Designing a minibinder against a Phaeodactylibacter DUF4397 domain-containing protein

Target sequence: MKKVLAFALLATITACDTSEDSVLPGHDGAALRITNISDFVITALKVIPGGGGSQVFENIAPGATTAYLPFDFIYSYAYLEAIVEGDTLVLQPIDYVGATAYDSGAYTYLVQISGDTVPESISIEFKED

Starting binder sequence: GRIIVEVDLGRFPTLEAAIRYARREFERAIRDKPRIRLLRYQASYSRKSGKLIADFEYEDLDQ

The two are predicted to dock like this:
């Protein structure tokens, strides 16, 4: 009686993994998106990470994540100006001394709006994507 | 280390004055720490509420 030894063919999964998983093709800098981790609608959010540029993200619902926007570079924190329930909330850095400038890659600012019944303050949790 | 200073903007003629007050409160809180490095400082405020939250992130080099 013939015994058939089944060789498990080890399928070599060649991951065509390119280090060029760019979220903004053709951009030579950092890509930044916003996730609104608060319960408030952010009607507009201006983001200025020092000299790395300036962008406005619009109409960010609670829990929503925006598309990426381009920057020459970013930091783990930035100047923010948010319109929330008709109020202006500002996050003002003092300086960027000792901060890392990220001039490539994809990043998310997890933006928190804090307050009991009304928005009172704004902050960033920084995430490398 | 981290220190949060809440400031009522209504007590001050300018945002800059409120920020200077928050900085002085931070300096008072760390006055017994001879070797600290301030890593970053940010102030968050609402124009309507008049509340400023100053957030000081620092490293105590003797810890």
């Amino acid at each position: 009686m013939k015994k058939v030894l089944a060789f498990a063919l080890l399928a070599t999964i060649t991951a065509c993994d390119t280090s060029e998983d760019s979220v903004l093709p053709g951009h030579d800098g950092a890509a930044l998106r916003i996730t609104n981790i608060s319960d408030f609608v952010i009607t507009a959010l201006k983001v200025i990470p020092g000299g790395g540029g300036s962008q406005v993200f619009e109409n960010i619902a609670p829990g929503a994540t925006t598309a990426y926007l381009p920057f020459d570079f970013i930091y783990s924190y930035a100047y923010l100006e948010a319109i929330v329930e008709g109020d202006t909330l500002v996050l003002q850095p003092i300086d960027y001394v000792g901060a890392t400038a990220y001039d490539s890659g994809a990043y998310t600012y997890l933006v928190q709006i804090s307050g009991d019944t009304v928005p009172e303050s704004i902050s960033i949790e920084f995430k490398e994507d | 280390g981290r220190i949060i200073v809440e400031v009522d903007l209504g007590r001050f003629p300018t945002l800059e004055a409120a920020i200077r007050y928050a900085r002085r409160e931070f300096e008072r809180a760390i006055r017994d720490k001879p070797r600290i490095r301030l890593l970053r400082y940010q102030a968050s405020y609402s124009r309507k509420s008049g509340k400023l939250i100053a957030d000081f992130e620092y490293e105590d080099l003797d810890q």

All structures and outcomes here are computed predictions, and none has been confirmed by experiment.

1. Lys48Arg changes a loop residue in the starting binder, which has no reliably modelled position on the target. Does this mutant retain less predicted affinity than the start? No, it retains about the same. Arg48 lies against the target's Asp87, forms a backbone hydrogen bond to it and also bonds to the backbone of Glu85. These contacts bring no clear benefit, so the start remains the running best.

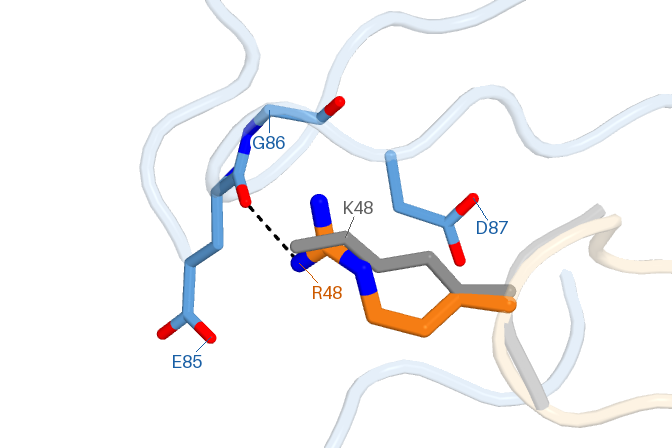
Lys48Arg near the target's Glu85, Gly86 and Asp87, with the old side chain gray, the new one orange and target residues blue. In every panel, a dashed line is a polar contact in that particular model; some don't hold up in repeat predictions, and the text doesn't count them.

2. Gln42Phe and Tyr45Trp enlarge two residues in the binder's second strand, neither with established contacts. Is the mutant likely to gain or lose affinity? Likely neither; predicted affinity holds. Its placement on the target remains uncertain, so the extra aromatic surface seems insufficient to anchor it. Neither substitution is kept.

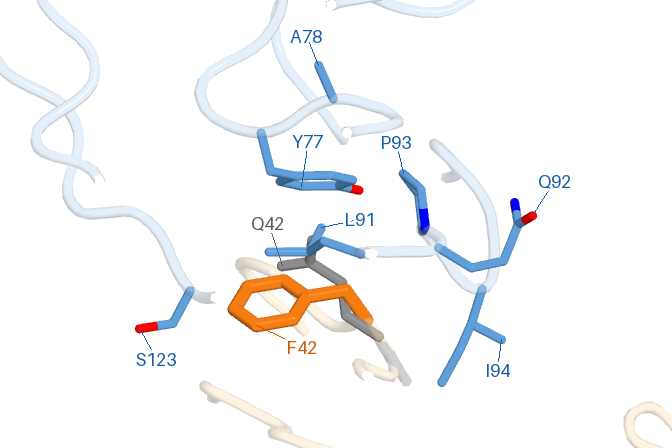
Gln42Phe with target residues including Tyr77, Leu91 and Pro93.

3. Arg31Ala removes a long, charged side chain from a binder loop with no known target partner. Does it reduce the binder's predicted affinity? No, affinity seems steady. There is still no dependable model of the complex, so this says little about the role of Arg31, which stays.

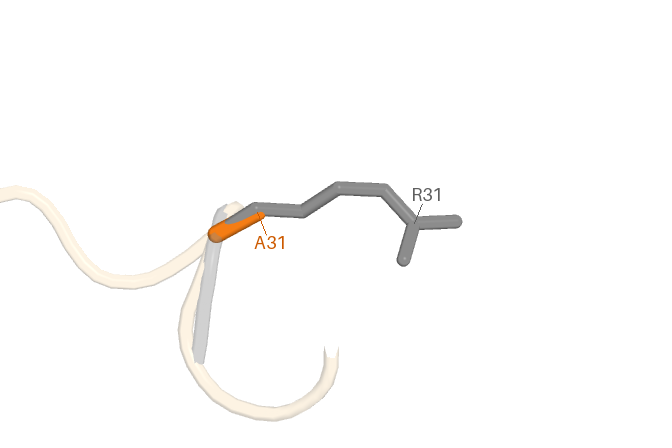
Arg31Ala, with the old binder overlaid on the new pose and no target residue near enough to draw.

4. Tyr45Met replaces a ring in the binder's second strand, whose contacts are still undefined, with a flexible chain. Does the mutant retain less predicted affinity than the running best? Yes, it retains less. With the complex unresolved, no lost contact can be named, but the position may prefer an aromatic side chain. Tyr45 stays.

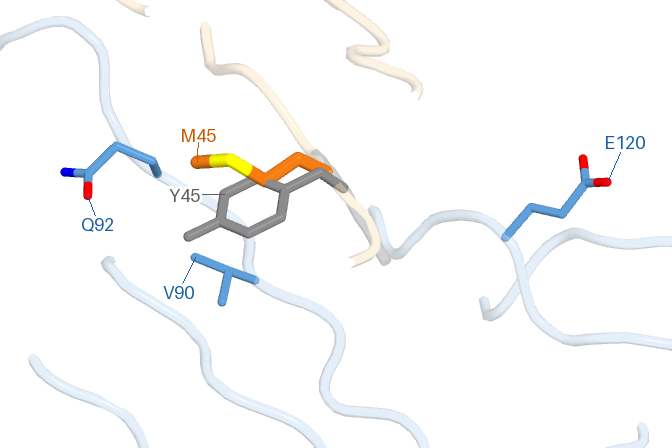
Tyr45Met with the target's Val90, Gln92 and Glu120.

5. Tyr41Trp alters another second-strand residue that has no settled contacts. Is the mutant likely to gain or lose affinity? It is predicted to gain, and becomes the running best. The binder now docks convincingly, with Trp41 resting on the target's Ile94 and the two backbones hydrogen bonded, as in neighboring strands of a sheet. A more hydrophobic side chain may suit Ile94 and help hold the strands in register.

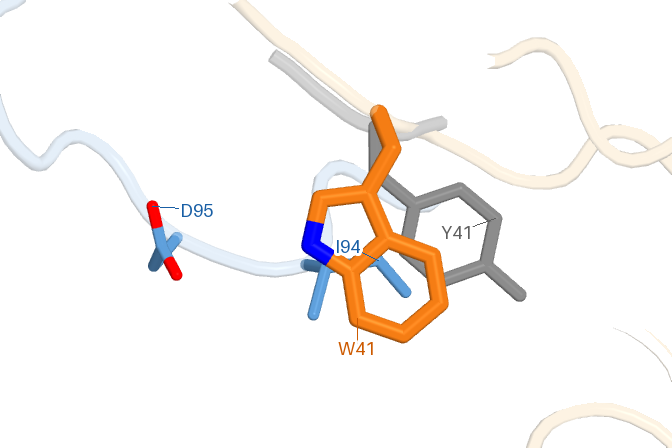
Tyr41Trp with the target's Ile94 and Asp95.

6. Ser46Ile replaces a small second-strand residue that hydrogen bonds to the target's Asp87 and touches Leu89 and Glu120. Does it reduce predicted affinity? Yes, affinity seems to fall sharply, and the binder loses its defined placement. Isoleucine has no hydroxyl to offer Asp87, and its branched bulk may crowd the site. Ser46 stays.

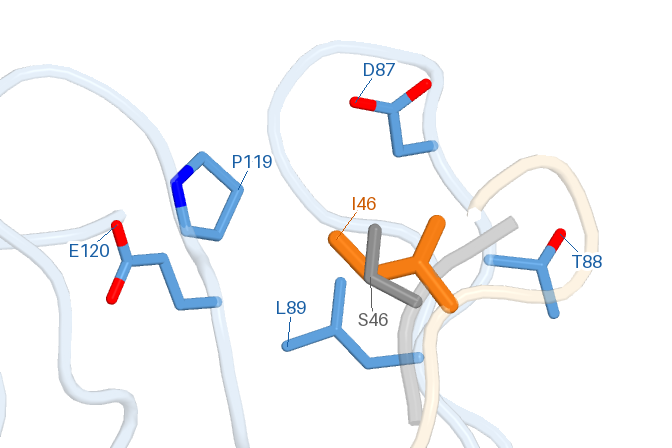
Ser46Ile with target residues including Asp87, Leu89 and Glu120.

7. Arg40Tyr and Arg47Pro come together. The binder's Arg40, in the second strand, hydrogen bonds to the target's Ser76 and lies against Tyr77, while loop residue Arg47 only grazes Asp87 and Thr88. Does the mutant retain less predicted affinity than the running best? Yes, it retains less, and its docking becomes uncertain. Losing the Arg40 contacts could be responsible, as could proline's rigid backbone and missing amide hydrogen. Both arginines stay.

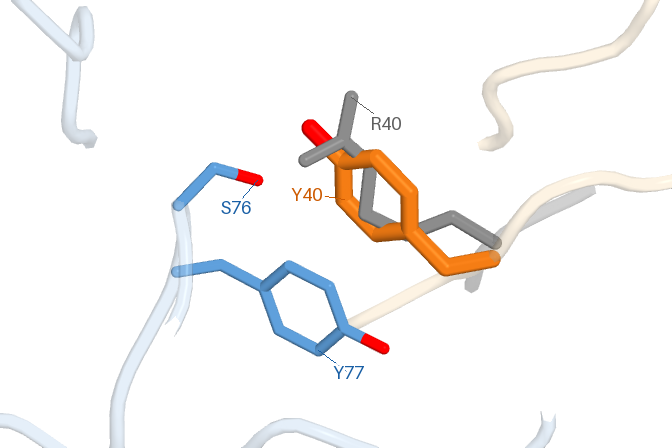
Arg40Tyr with the target's Ser76 and Tyr77.

8. Lys51Glu reverses the charge of a residue in the binder's third strand that forms a salt bridge with the target's Glu120. Is the mutant likely to gain or lose affinity? It is likely to lose. Glu51 puts a negative charge beside Glu120, probably turning attraction into repulsion. The binder's Arg47 gains a salt bridge to the target's Glu81, while Ser46 leaves the target's Leu89. The substitution is dropped.

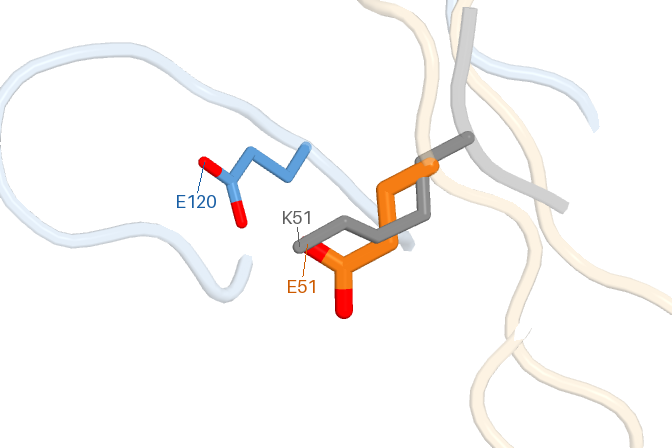
Lys51Glu with the target's Glu120.

9. Trp41Tyr and Tyr45Arg change two second-strand residues that lie against the target's Ile94 and Val90, respectively, and pair with their backbones. Does the combination reduce predicted affinity? Yes, it seems to drop steeply, and no reliable complex emerges. Restoring Tyr41 undoes the earlier gain, and a charged Arg45 may be a poor neighbor for hydrophobic Val90, though the two effects are not separated here. Neither is kept.

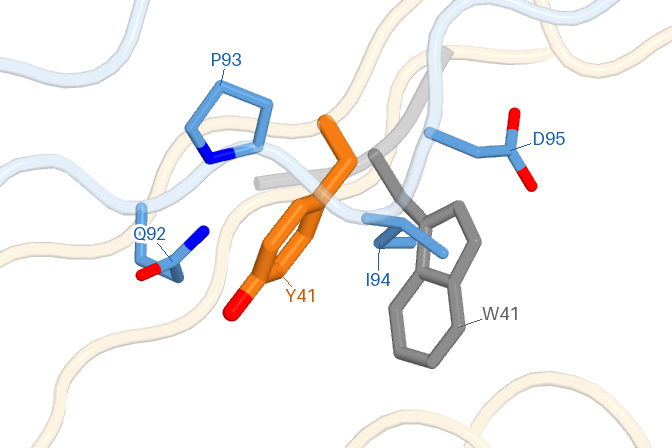
Trp41Tyr with the target's Gln92, Pro93, Ile94 and Asp95.

10. Lys48Arg and Ser49Leu alter the binder loop where Lys48 rests on the target's Asp87 and Ser49 brushes Asp87 and Glu120. Does the mutant retain less predicted affinity than the running best? No, it retains about the same. Arg48 adds hydrogen bonds with Glu85 and Asp87, and Leu49 settles against Glu120, while the binder's Ser46 loses touch with Leu89. The new loop contacts appear to add little overall, and the running best is unchanged.

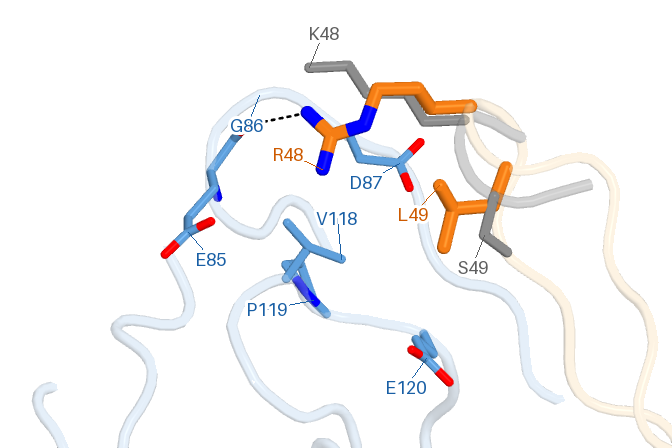
Lys48Arg and Ser49Leu with target residues including Glu85, Asp87 and Glu120.

11. Tyr45Glu puts an acid where the binder's tyrosine covers the target's Val90 and pairs with its backbone. Is the mutant likely to gain or lose affinity? It is predicted to lose a great deal, and the binder no longer finds a convincing position. Glutamate probably covers valine poorly and brings negative charge to an already acidic stretch of the target. With the methionine result, this suggests the ring matters. Tyr45 stays.

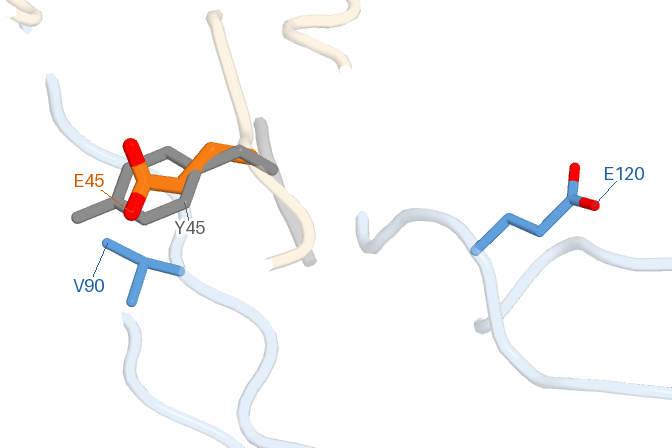
Tyr45Glu with the target's Val90 and Glu120.

12. Trp41Val and Arg47Ile introduce two beta-branched residues. The binder's Trp41 sits on the target's Ile94, and Arg47 has only glancing contact with Asp87 and Thr88. Does the pair reduce predicted affinity? No, affinity seems to increase, and this mutant becomes the running best. Val41 preserves the packing and backbone bond with Ile94, while Ile47 makes both kinds of contact with Thr88. The binder's Arg40 also bonds to the backbone of the target's Ile124, and Ser46 leaves Leu89. Beta-branched residues favor extended backbones, which may help lengthen the strand pairing, but neither substitution can take sole credit.

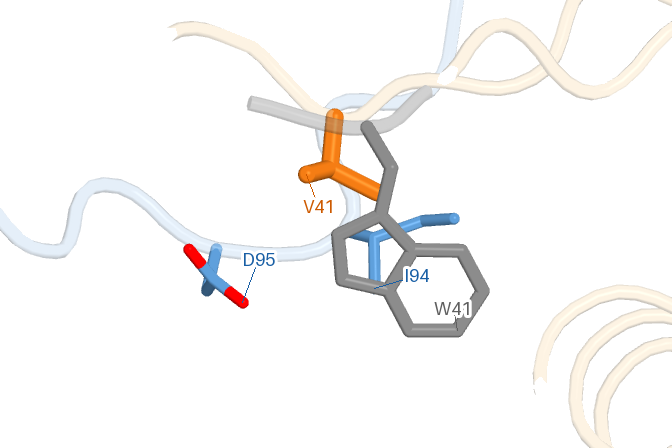
Trp41Val with the target's Ile94 and Asp95.

13. Lys51Arg keeps the positive charge on the binder's third strand, where lysine now scarcely reaches the target's Glu120. Does the mutant retain less predicted affinity than the running best? No, it holds more, and takes over as the running best. Arg51 forms a salt bridge with Glu120, and the binder's Ser44 comes to rest on the target's Ile122. Arginine's longer reach and broad charged tip probably engage the carboxylate more readily.

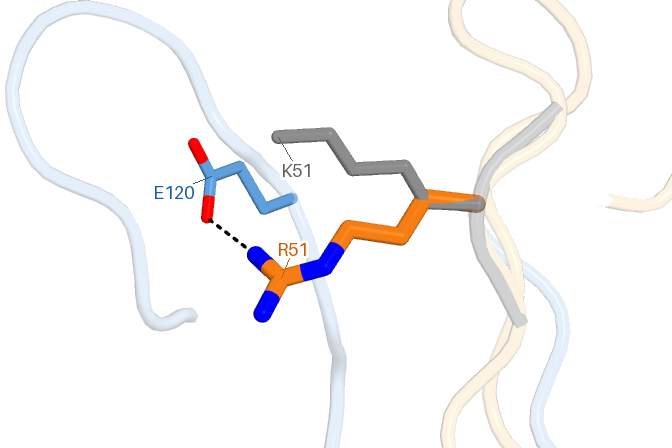
Lys51Arg with the target's Glu120.

14. Lys48Arg returns in a binder whose Lys48 both touches the target's Asp87 and forms a backbone hydrogen bond to it. Is the mutant likely to gain or lose affinity? Likely neither; affinity probably holds. Arg48 keeps those contacts and adds bonds to the backbones of the target's Glu85 and Gly86. Bonds to this loop may merely replace bonds to water. Lys48 stays.

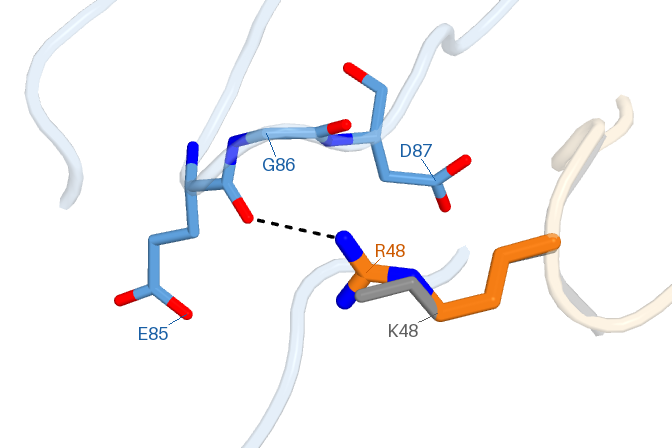
Lys48Arg with the target's Glu85, Gly86 and Asp87.

15. Ala43Ile enlarges a second-strand residue whose backbone pairs with the target's Gln92. Does it reduce predicted affinity? Yes, affinity seems to decrease. The backbone bond survives, but the binder's helix loses the packing of Ile19 on the target's Ile94 and the salt bridge from Arg23 to Asp95. The binder's Arg40 also releases Ile124, while Gln42 gains contact with Tyr77 and Pro93, and Ser46 with Leu89. The added bulk may push the helix away from the target. Ala43 stays.

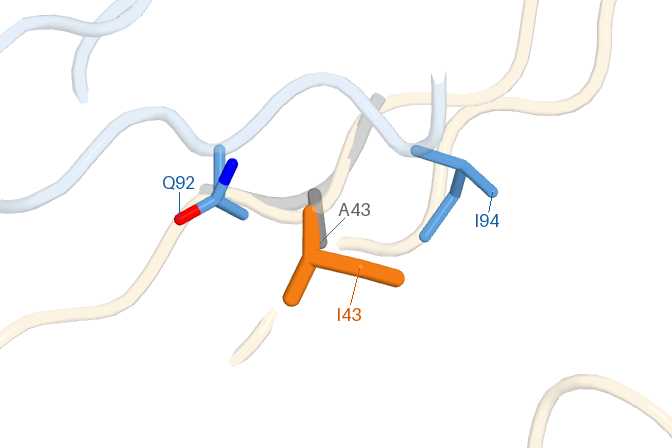
Ala43Ile with the target's Gln92 and Ile94.

16. Ile47Lys and Arg51Lys replace the binder residues that pair with the target's Thr88 and form the salt bridge to Glu120. Does the mutant retain less predicted affinity than the running best? Yes, it retains less. Both lysines preserve those interactions, and new ones appear elsewhere, including the binder's Phe56 on the target's Ile94, so the contacts do not explain the loss. It agrees with the earlier preference for Arg51, although Lys47 may contribute. Neither is kept.

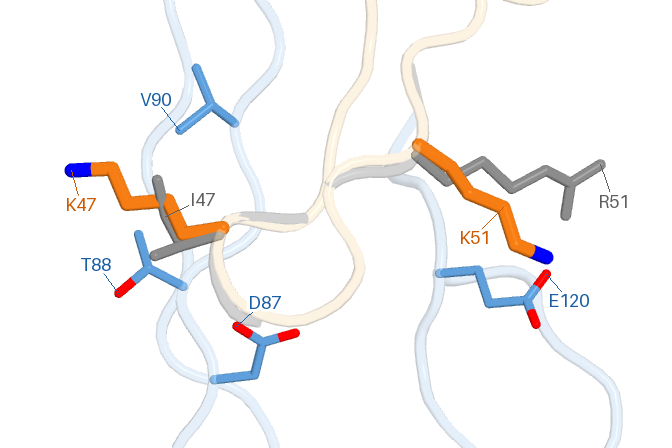
Ile47Lys and Arg51Lys with the target's Asp87, Thr88, Val90 and Glu120.

17. Arg23Leu and Ile47Ala change the binder's helix, where Arg23 forms a salt bridge with the target's Asp95, and its loop, where Ile47 pairs with Thr88. Is the mutant likely to gain or lose affinity? It is predicted to lose heavily. Leu23 finds no lasting partner, Ala47 only skims Thr88, and the binder's Lys48 loses its backbone bond to Asp87. Contacts gained by the binder's Gln42, Ser44 and Ser46 do not compensate. Both ends of the interface probably loosen, with each substitution's share unknown. Both are dropped.

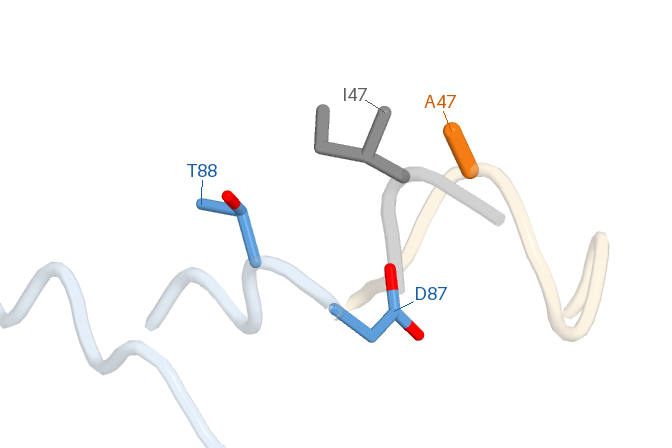
Ile47Ala with the target's Asp87 and Thr88.

18. Gln42Glu turns an amide into an acid at a second-strand position that rests on the target's Leu91. Does it reduce predicted affinity? No, affinity seems to increase, making this the running best. Glu42 stays on Leu91 and hydrogen bonds to the target's Tyr96. The binder's Arg40 moves from Tyr77 and Ile124 onto Tyr96, while Leu39 and Val41 gain backbone bonds with the target's Val97 and Asp95. A carboxylate is a good acceptor for a tyrosine hydroxyl, and securing Tyr96 may help extend the strand pairing.

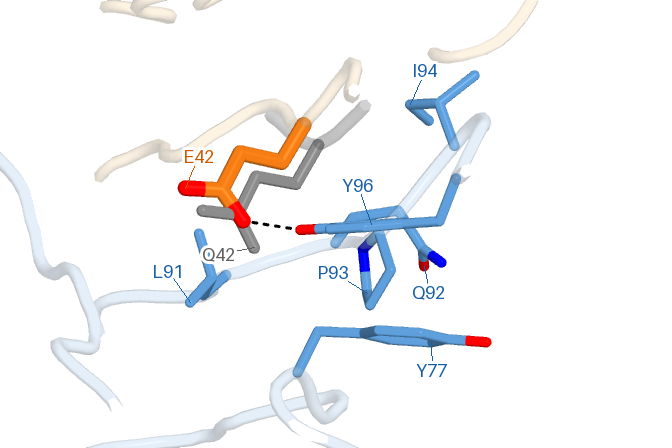
Gln42Glu with target residues including Leu91 and Tyr96.

The best design overall carries Tyr41Val, Gln42Glu, Arg47Ile and Lys51Arg. It is predicted to bind far better than the start, with a confidently modelled interface.

Final binder sequence: GRIIVEVDLGRFPTLEAAIRYARREFERAIRDKPRIRLLRVEASYSIKSGRLIADFEYEDLDQ

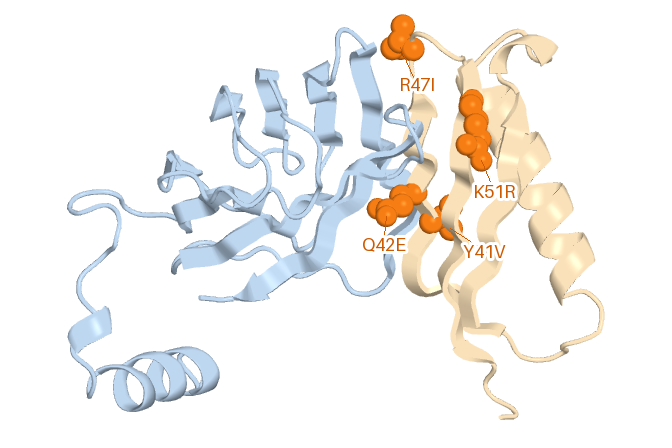
The whole final complex, with the target pale blue, the binder pale orange and side chains that differ from the start as orange spheres.

The predictions favor a binder that lays a strand alongside the target's Asp87 to Val97. Binder positions 39, 41, 43, 45 and 47 carry the backbone pairing, and their side chains appear to decide how well it holds. Favored choices are a hydrophobic residue at 41 against the target's Ile94, a small alanine at 43, an aromatic at 45 over Val90 and isoleucine at 47 against Thr88. The Val41 and Ile47 choices were only tested together.

Around that strand, the models favor Glu42 for the target's Tyr96 and a small, hydrogen-bonding Ser46 for Asp87. Positive charge suits the target's acids, with Arg51 facing Glu120 and Arg23 facing Asp95, while the binder's Ile19 adds cover for Ile94. Lysine and arginine serve about equally at 48.

The predictions argue against bulky branched residues at binder positions 43 and 46, methionine or charge at 45, and an acid at 51. Proline or alanine at 47 and the loss of Arg23 or Arg40 are also suspect, though each appears only alongside another substitution.